The target is the archaeal twitching motility protein PilT.

Target sequence: MSSKEPTKAPLPRGVIIDANVLFIPFQFGVNLTESLRELLGEGVEIIVPSSVIDELERLPGEDWRKRAALKLARRFRIVRTEGKGDRAILELAKRLKLPVVTQDKELKKRLKAEGIKVITLRERSYFVFI

Starting minibinder sequence: QEEEEEEEEELIEIVREVIEIGKDMRRNYKIENGLSPDAELSPSVRAYFLREVLNVKKMLINNQ

A model of the two together, with the target as the first chain:
């Protein structure tokens, strides 16, 4: 029997989120900090790339969810990035050596191809590594 | 004393933002449904938006 498990990798000090993750609390009632700390430990810091702020601001319309997502994003640590979209997130994750939370199938593939750990929401309730 | 006043002002600003988001929720709903700004919302719709605004408050205050 395998009663001895391999040593887990150290828990990351931070986690990067993409724009659609900022809508999760308002879509499904999931608290990002509580749920990500449940997976990653209490010391984890949520990081919002500045390109994600720019993306949110460019969304059309004045939907209250956009306003709420922007206000939520500014409660987290914002880290300057150059570029846009998936590329900006990928380059930040490589630079900081941190996992990324995303629901975007294409971004998941790109991150995995670069050896970056990916976290996603399951059952509209909890985060897992994939 | 200056730190306490700064922390209180941050909390007050969050509460103001939550109130404004709640107003936006009802305004967006009225626009989407072709209602006048003065339209009276049904009790079930008001209860729905109360739950939504309380969720927003929770998320803004309890995410650090």
């Amino acid at each position: 029997m395998s009663s001895k498990e391999p040593t887990k990798a150290p828990l990351p000090r931070g986690v990067i989120i993409d724009a659609n993750v900022l809508f999760i609390p308002f879509q499904f009632g999931v608290n990002l900090t509580e749920s990500l700390r449940e997976l990653l430990g209490e010391g984890v810091e949520i990081i919002v790339p500045s390109s994600v702020i720019d993306e949110l601001e460019r969304l059309p319309g004045e939907d209250w969810r956009k306003r709420a997502a922007l206000k939520l994003a500014r409660r987290f640590r914002i880290v300057r990035t150059e570029g846009k979209g998936d590329r900006a997130i990928l380059e930040l994750a490589k630079r900081l050596k941190l996992p990324v939370v995303t629901q975007d199938k294409e971004l998941k593939k790109r991150l995995k191809a670069e050896g970056i750990k990916v976290i996603t929401l399951r059952e509209r309730s909890y985060f897992v590594f994939i | 004393q200056e730190e306490e006043e700064e922390e209180e002002e941050e909390l007050i600003e969050i509460v103001r933002e939550v109130i404004e988001i709640g107003k936006d929720m009802r305004r967006n709903y009225k626009i989407e449904n072709g209602l006048s700004p003065d339209a009276e919302l049904s009790p079930s719709v008001r209860a729905y938006f109360l739950r939504e605004v309380l969720n927003v408050k929770k998320m803004l205050i309890n995410n650090q």

Every structure and every effect on binding described here is a computed prediction, not a measurement.

## Trial 1: M59Q

Binder Met59, in the second helix, rests against target Pro25, Phe26, Gly29, Val30 and Asn31. With M59Q, the predicted association with the target improves greatly. Gln59 still touches target Pro25 and Phe26 and adds a hydrogen bond to Asn31. A slender side chain with a polar tip likely suits this spot, where nonpolar residues border a loop offering hydrogen bonds. The variant becomes the running best.

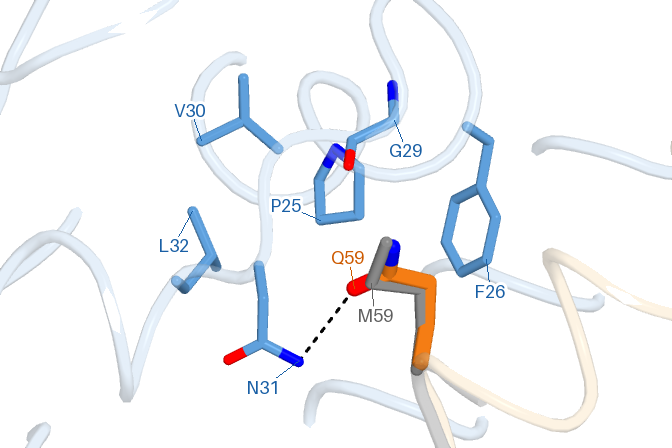
M59Q beside target Pro25, Phe26 and Asn31, with the old side chain gray, the new one orange and target residues blue. Here and below, any dashes link polar atoms that lie close in one sampled model; some don't hold up in repeat predictions, and the text doesn't count them.

## Trial 2: Q59Y

Q59Y puts an aromatic ring in place of the glutamine that contacts target Pro25, Phe26 and Asn31. The variant is predicted to bind far less strongly than the running best. It cannot be placed reliably on the target, so its contacts are unknown, but tyrosine may be too bulky and rigid here. The binder keeps Gln59.

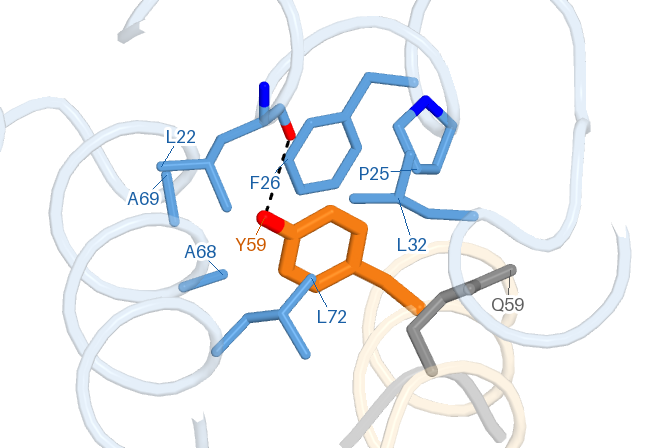
Q59Y among target Pro25, Phe26, Leu32 and Leu72.

## Trial 3: M25I

Binder Met25, in the first helix, lies against target Trp64. The M25I variant probably binds much worse, according to the prediction. Ile25 still touches that tryptophan, and binder Asn28 and Glu52 now pack there too, but binder Glu17 loses a salt bridge to target Arg67. The branched isoleucine may seat the helix differently from the flexible methionine. Met25 stays.

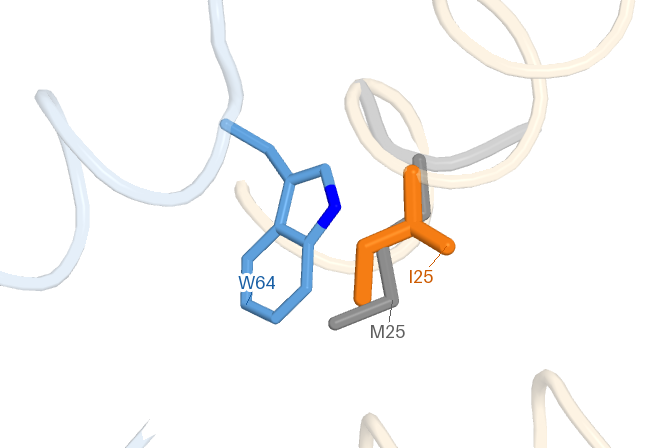
M25I next to target Trp64.

## Trial 4: M25F

M25F replaces the same methionine, offering target Trp64 an aromatic neighbor. With this substitution, the modelled association deteriorates sharply, and no dependable binding arrangement emerges. Together with the isoleucine result, this suggests that the position needs methionine's shape or flexibility as well as its nonpolar character. The running best is unchanged.

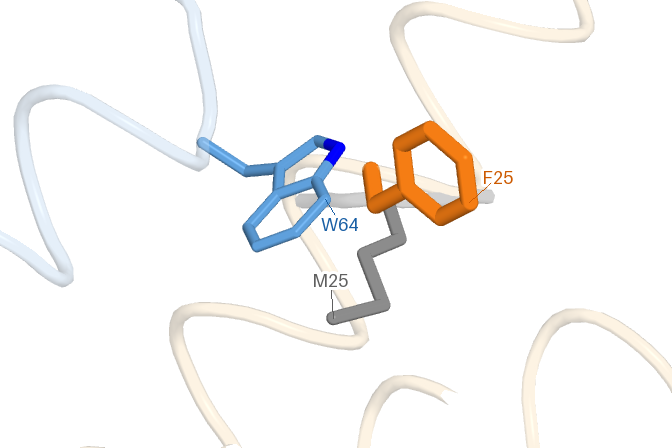
M25F laid onto the earlier design's pose, beside target Trp64.

## Trial 5: I21T

I21T puts a smaller, more polar residue where binder Ile21 nestles among target Trp64, Arg67 and Ala68. Predicted binding is far weaker than for the running best. The variant's position on the target is uncertain, but threonine plausibly covers this nonpolar patch less well and buries a hydroxyl group. Ile21 is retained.

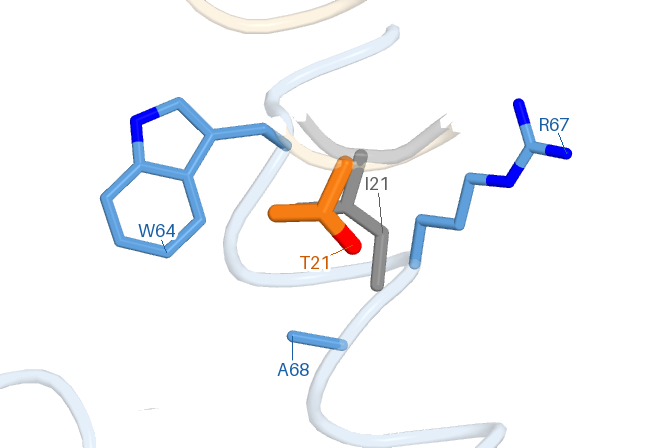
I21T superimposed on the earlier design's pose, with target Trp64, Arg67 and Ala68.

## Trial 6: N63A

Asn63, in the binder's tail, hydrogen bonds to the side chain and backbone of target Thr33 and touches Leu72 and Phe76. The N63A variant is expected to bind better, and becomes the running best.

Ala63 sits against target Arg75 and Phe76. Binder Gln59 trades its hydrogen bond with target Asn31 for bonds to the backbone of Val30 and Leu32, and binder Asn62 also lets go of Asn31. At target Trp64, binder Glu52 gains contact as Val56 loses it. A smaller residue may let the tail settle more comfortably, though so many shifts obscure the cause.

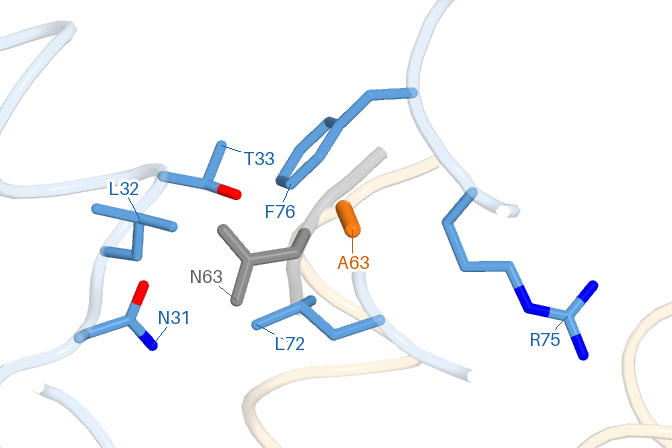
N63A near target Thr33, Leu72, Arg75 and Phe76.

## Trial 7: E17D

Binder Glu17, in the first helix, lies along target Lys71 and forms a salt bridge with it. With E17D, the computed association improves. Asp17 keeps both interactions, and the only new feature is a normally unfavorable approach of binder Arg27 to target Arg67. The contacts do not explain the gain. E17D is carried forward.

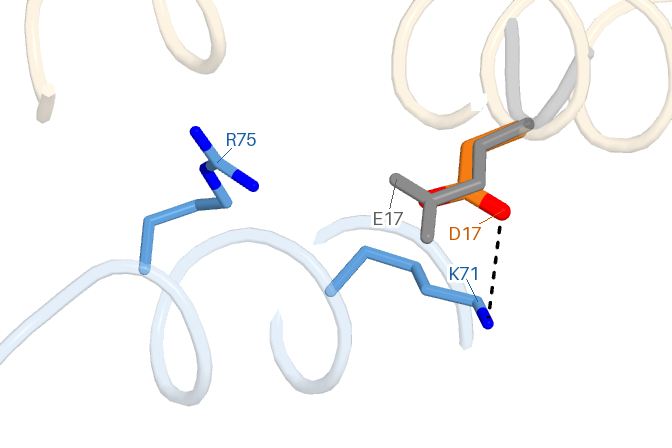
E17D with target Lys71 and Arg75.

## Trial 8: D24L+A63T

D24L+A63T alters the first helix and the tail together. Binder Asp24 touches target Trp64 and pairs with the charge of Arg67, while binder Ala63 touches target Arg75 and Phe76. The variant is predicted to bind more strongly than the running best, and both substitutions are kept.

Leu24 gives up the salt bridge and spreads across target Glu62, Trp64 and Arg67. Thr63 preserves alanine's contacts and hydrogen bonds through its backbone to target Thr33. Elsewhere, binder Val56 returns to target Trp64, binder Gln59 switches back to target Asn31, and the backbone of binder Leu60 bonds to target Arg75. Binder Arg27 no longer crowds target Arg67. Broader packing and a better anchored tail could each help, so neither substitution can take the credit alone.

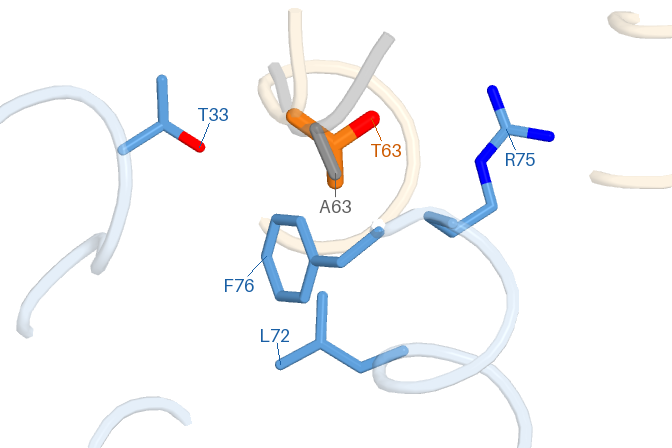
A63T with target Thr33, Leu72, Arg75 and Phe76.

## Trial 9: Q59L

Binder Gln59 now lies against target Pro25, Phe26 and Asn31, hydrogen bonding to the last. The Q59L variant is expected to bind much worse. Leu59 touches the same residues without the hydrogen bond, and binder Asn55, Asn62 and Thr63 lose their bonds to target Pro25, Asn31 and Thr33, respectively. Glutamine's amide appears to support a local polar network, which would also fit its advantage over methionine and tyrosine. Gln59 stays.

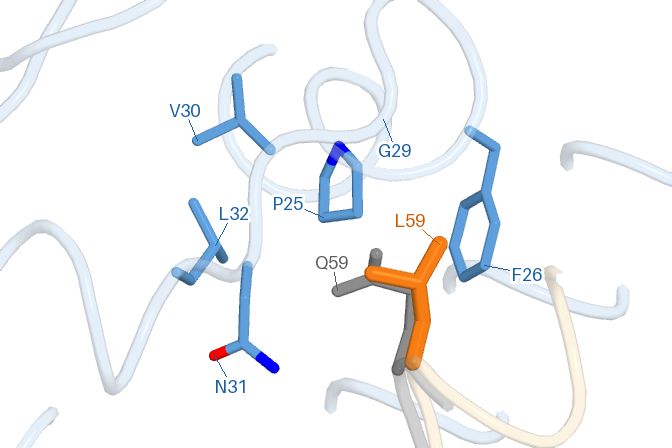
Q59L beside target Pro25, Phe26 and Asn31.

## Trial 10: Q64L

The binder's terminal Gln64 hydrogen bonds through its backbone to target Arg37, and through its side chain to the backbone of target Arg75. With Q64L, the predicted association seems to hold.

Leu64 only grazes target Arg75. Binder Glu20 gains a salt bridge to target Lys71, and binder Gln59 again exchanges target Asn31 for the nearby backbone. Binder Glu10 and Val56 lose their packing against target Arg75 and Trp64, respectively. These shifts may cancel, or the terminal bonds may matter little. The substitution is not adopted.

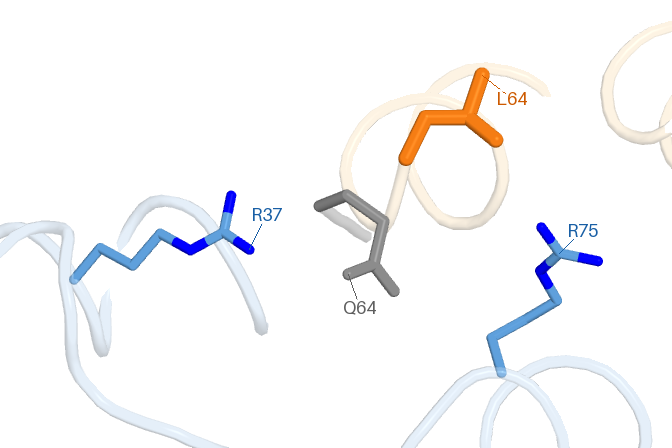
Q64L near target Arg37 and Arg75.

## Trial 11: L60Q

L60Q introduces an amide in the second helix, where binder Leu60 presses against target Lys71 and Leu72 and bonds through its backbone to Arg75. The variant is computed to bind far less strongly than the running best, and it yields no trustworthy bound structure. Target Leu72 and the hydrocarbon stem of Lys71 likely need a nonpolar partner. The binder keeps Leu60.

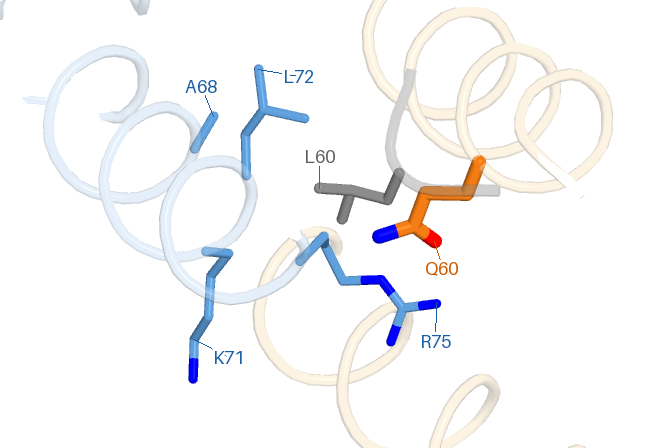
L60Q laid onto the earlier design's pose, with target Ala68, Lys71, Leu72 and Arg75.

## Trial 12: L24N

Binder Leu24 covers parts of target Glu62, Trp64 and Arg67. The L24N variant is predicted to bind much worse, and its placement is too uncertain to read contacts from. Asparagine offers neither leucine's nonpolar surface nor the charge with which the original aspartate engaged target Arg67, which may explain the drop. Leu24 remains.

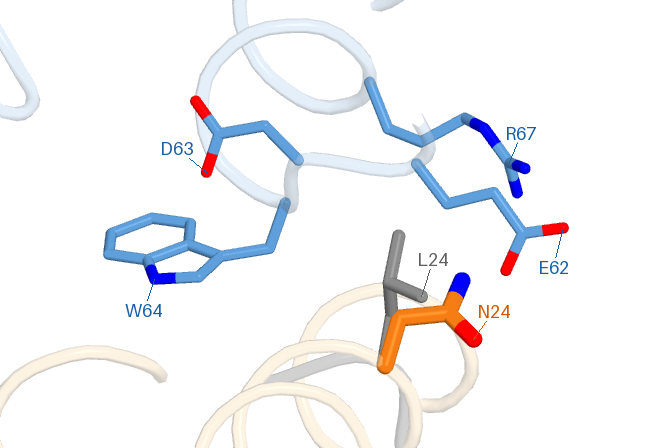
L24N superimposed on the earlier design's pose, with target Glu62, Trp64 and Arg67.

## Trial 13: A47R

Binder Ala47, in the second helix, makes no consistent contact with the target. With A47R, the modelled association stays about level. Arg47 finds no lasting partner either, presumably because the position lies outside the interface. The running best keeps alanine.

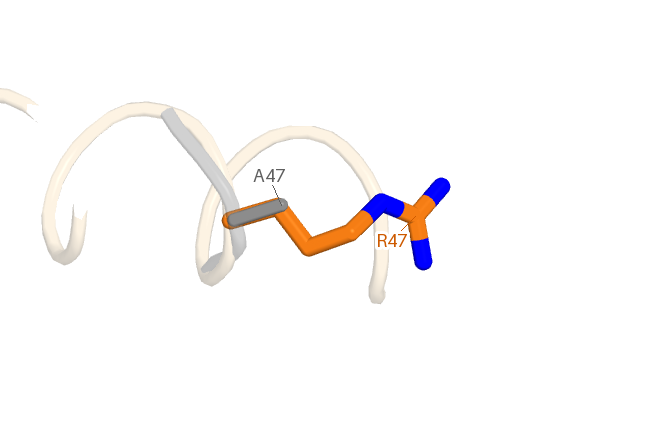
A47R, with no target residue close enough to be drawn.

## Trial 14: E10Q

E10Q removes the charge from binder Glu10, a first-helix residue that touches target Arg75 and forms a salt bridge with it. The variant is predicted to bind about as strongly as the running best. Gln10 merely brushes that arginine, so the salt bridge probably contributes little overall. Glu10 is retained.

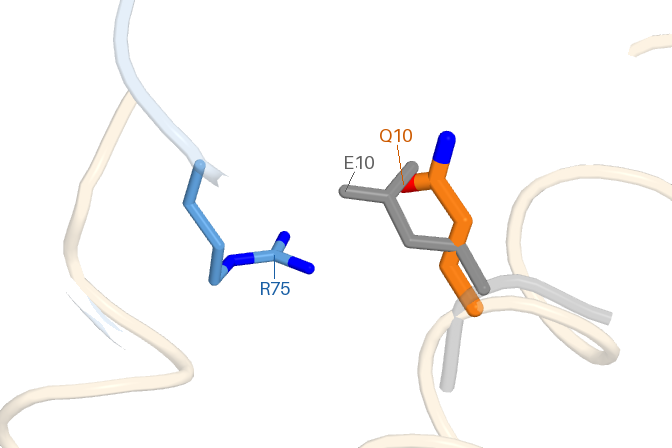
E10Q beside target Arg75.

## Trial 15: R27K

Binder Arg27, in the first helix, has no persistent target contact in the running best. The R27K variant is expected to bind about equally well. Lys27 is likewise unengaged, so swapping one positive side chain for another likely changes little for the target. The substitution is not carried forward.

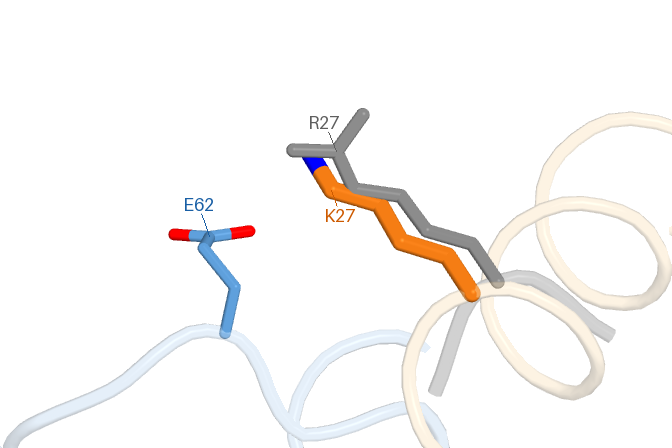
R27K with target Glu62.

## Trial 16: E20D

Binder Glu20, in the first helix, forms a salt bridge with target Arg67. With E20D, the computed association seems to hold. The shorter Asp20 no longer reliably reaches the target, suggesting that this salt bridge is also dispensable. Glu20 stays.

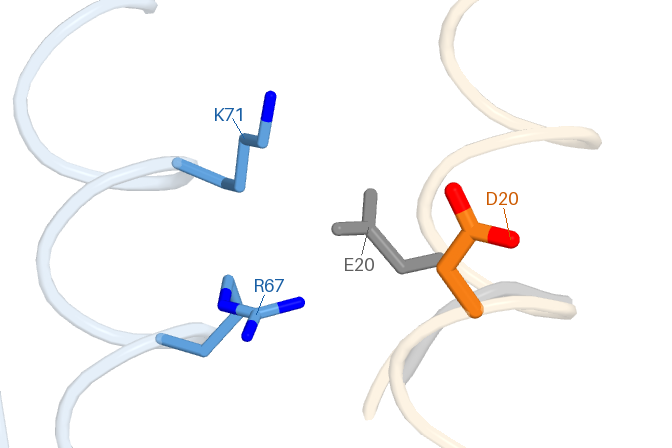
E20D near target Arg67 and Lys71.

## Trial 17: L24V+R27H

L24V+R27H shortens binder Leu24, which lies across target Glu62, Trp64 and Arg67, and replaces the binder's unengaged Arg27. Predicted binding is far weaker than for the running best, with no reliable placement on the target. Valine may be too short to span the patch, and it is less suited to helices than leucine. Neither substitution is tested alone, however, so histidine may also contribute. Both are dropped.

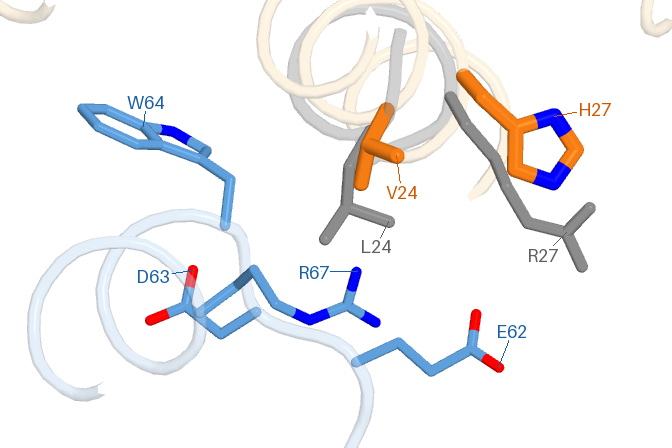
L24V+R27H laid onto the earlier design's pose, with target Glu62, Asp63, Trp64 and Arg67.

## The best design and what PilT favors

The overall best is the design from trial 8, which is predicted to bind far better than the start. It carries E17D+D24L+M59Q+N63T, with position 63 reached by way of alanine.

Final sequence: QEEEEEEEEELIEIVRDVIEIGKLMRRNYKIENGLSPDAELSPSVRAYFLREVLNVKKQLINTQ

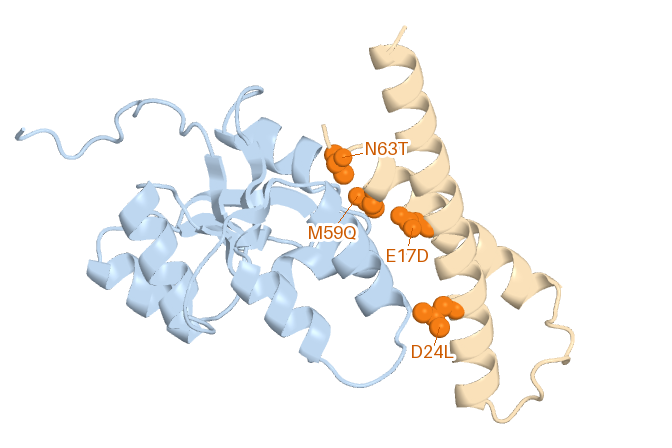
The whole final complex, with the target pale blue, the binder pale orange and the side chains that differ from the start as orange spheres.

The predictions favor a closely fitted nonpolar center. Binder Ile21, Leu24 and Met25 gather around target Trp64, joined by the untested Val56, while binder Leu60 covers target Lys71 and Leu72. Beside this center, they favor glutamine at binder position 59, where it can both pack against target Pro25 and Phe26 and hydrogen bond to the adjoining loop. They also prefer aspartate to glutamate at binder position 17, facing target Lys71, and a small residue such as alanine or threonine at position 63, facing target Arg75 and Phe76. Binder positions 10, 20, 27, 47 and 64 each tolerate the single substitution tried, without gain.

The changes to avoid on the binder, by these predictions, are neutral polar side chains at positions 21, 24 and 60, branched or aromatic replacements for Met25, and nonpolar or bulky aromatic replacements for Gln59. Shortening Leu24 to valine is suspect as well, though that evidence comes from a paired substitution.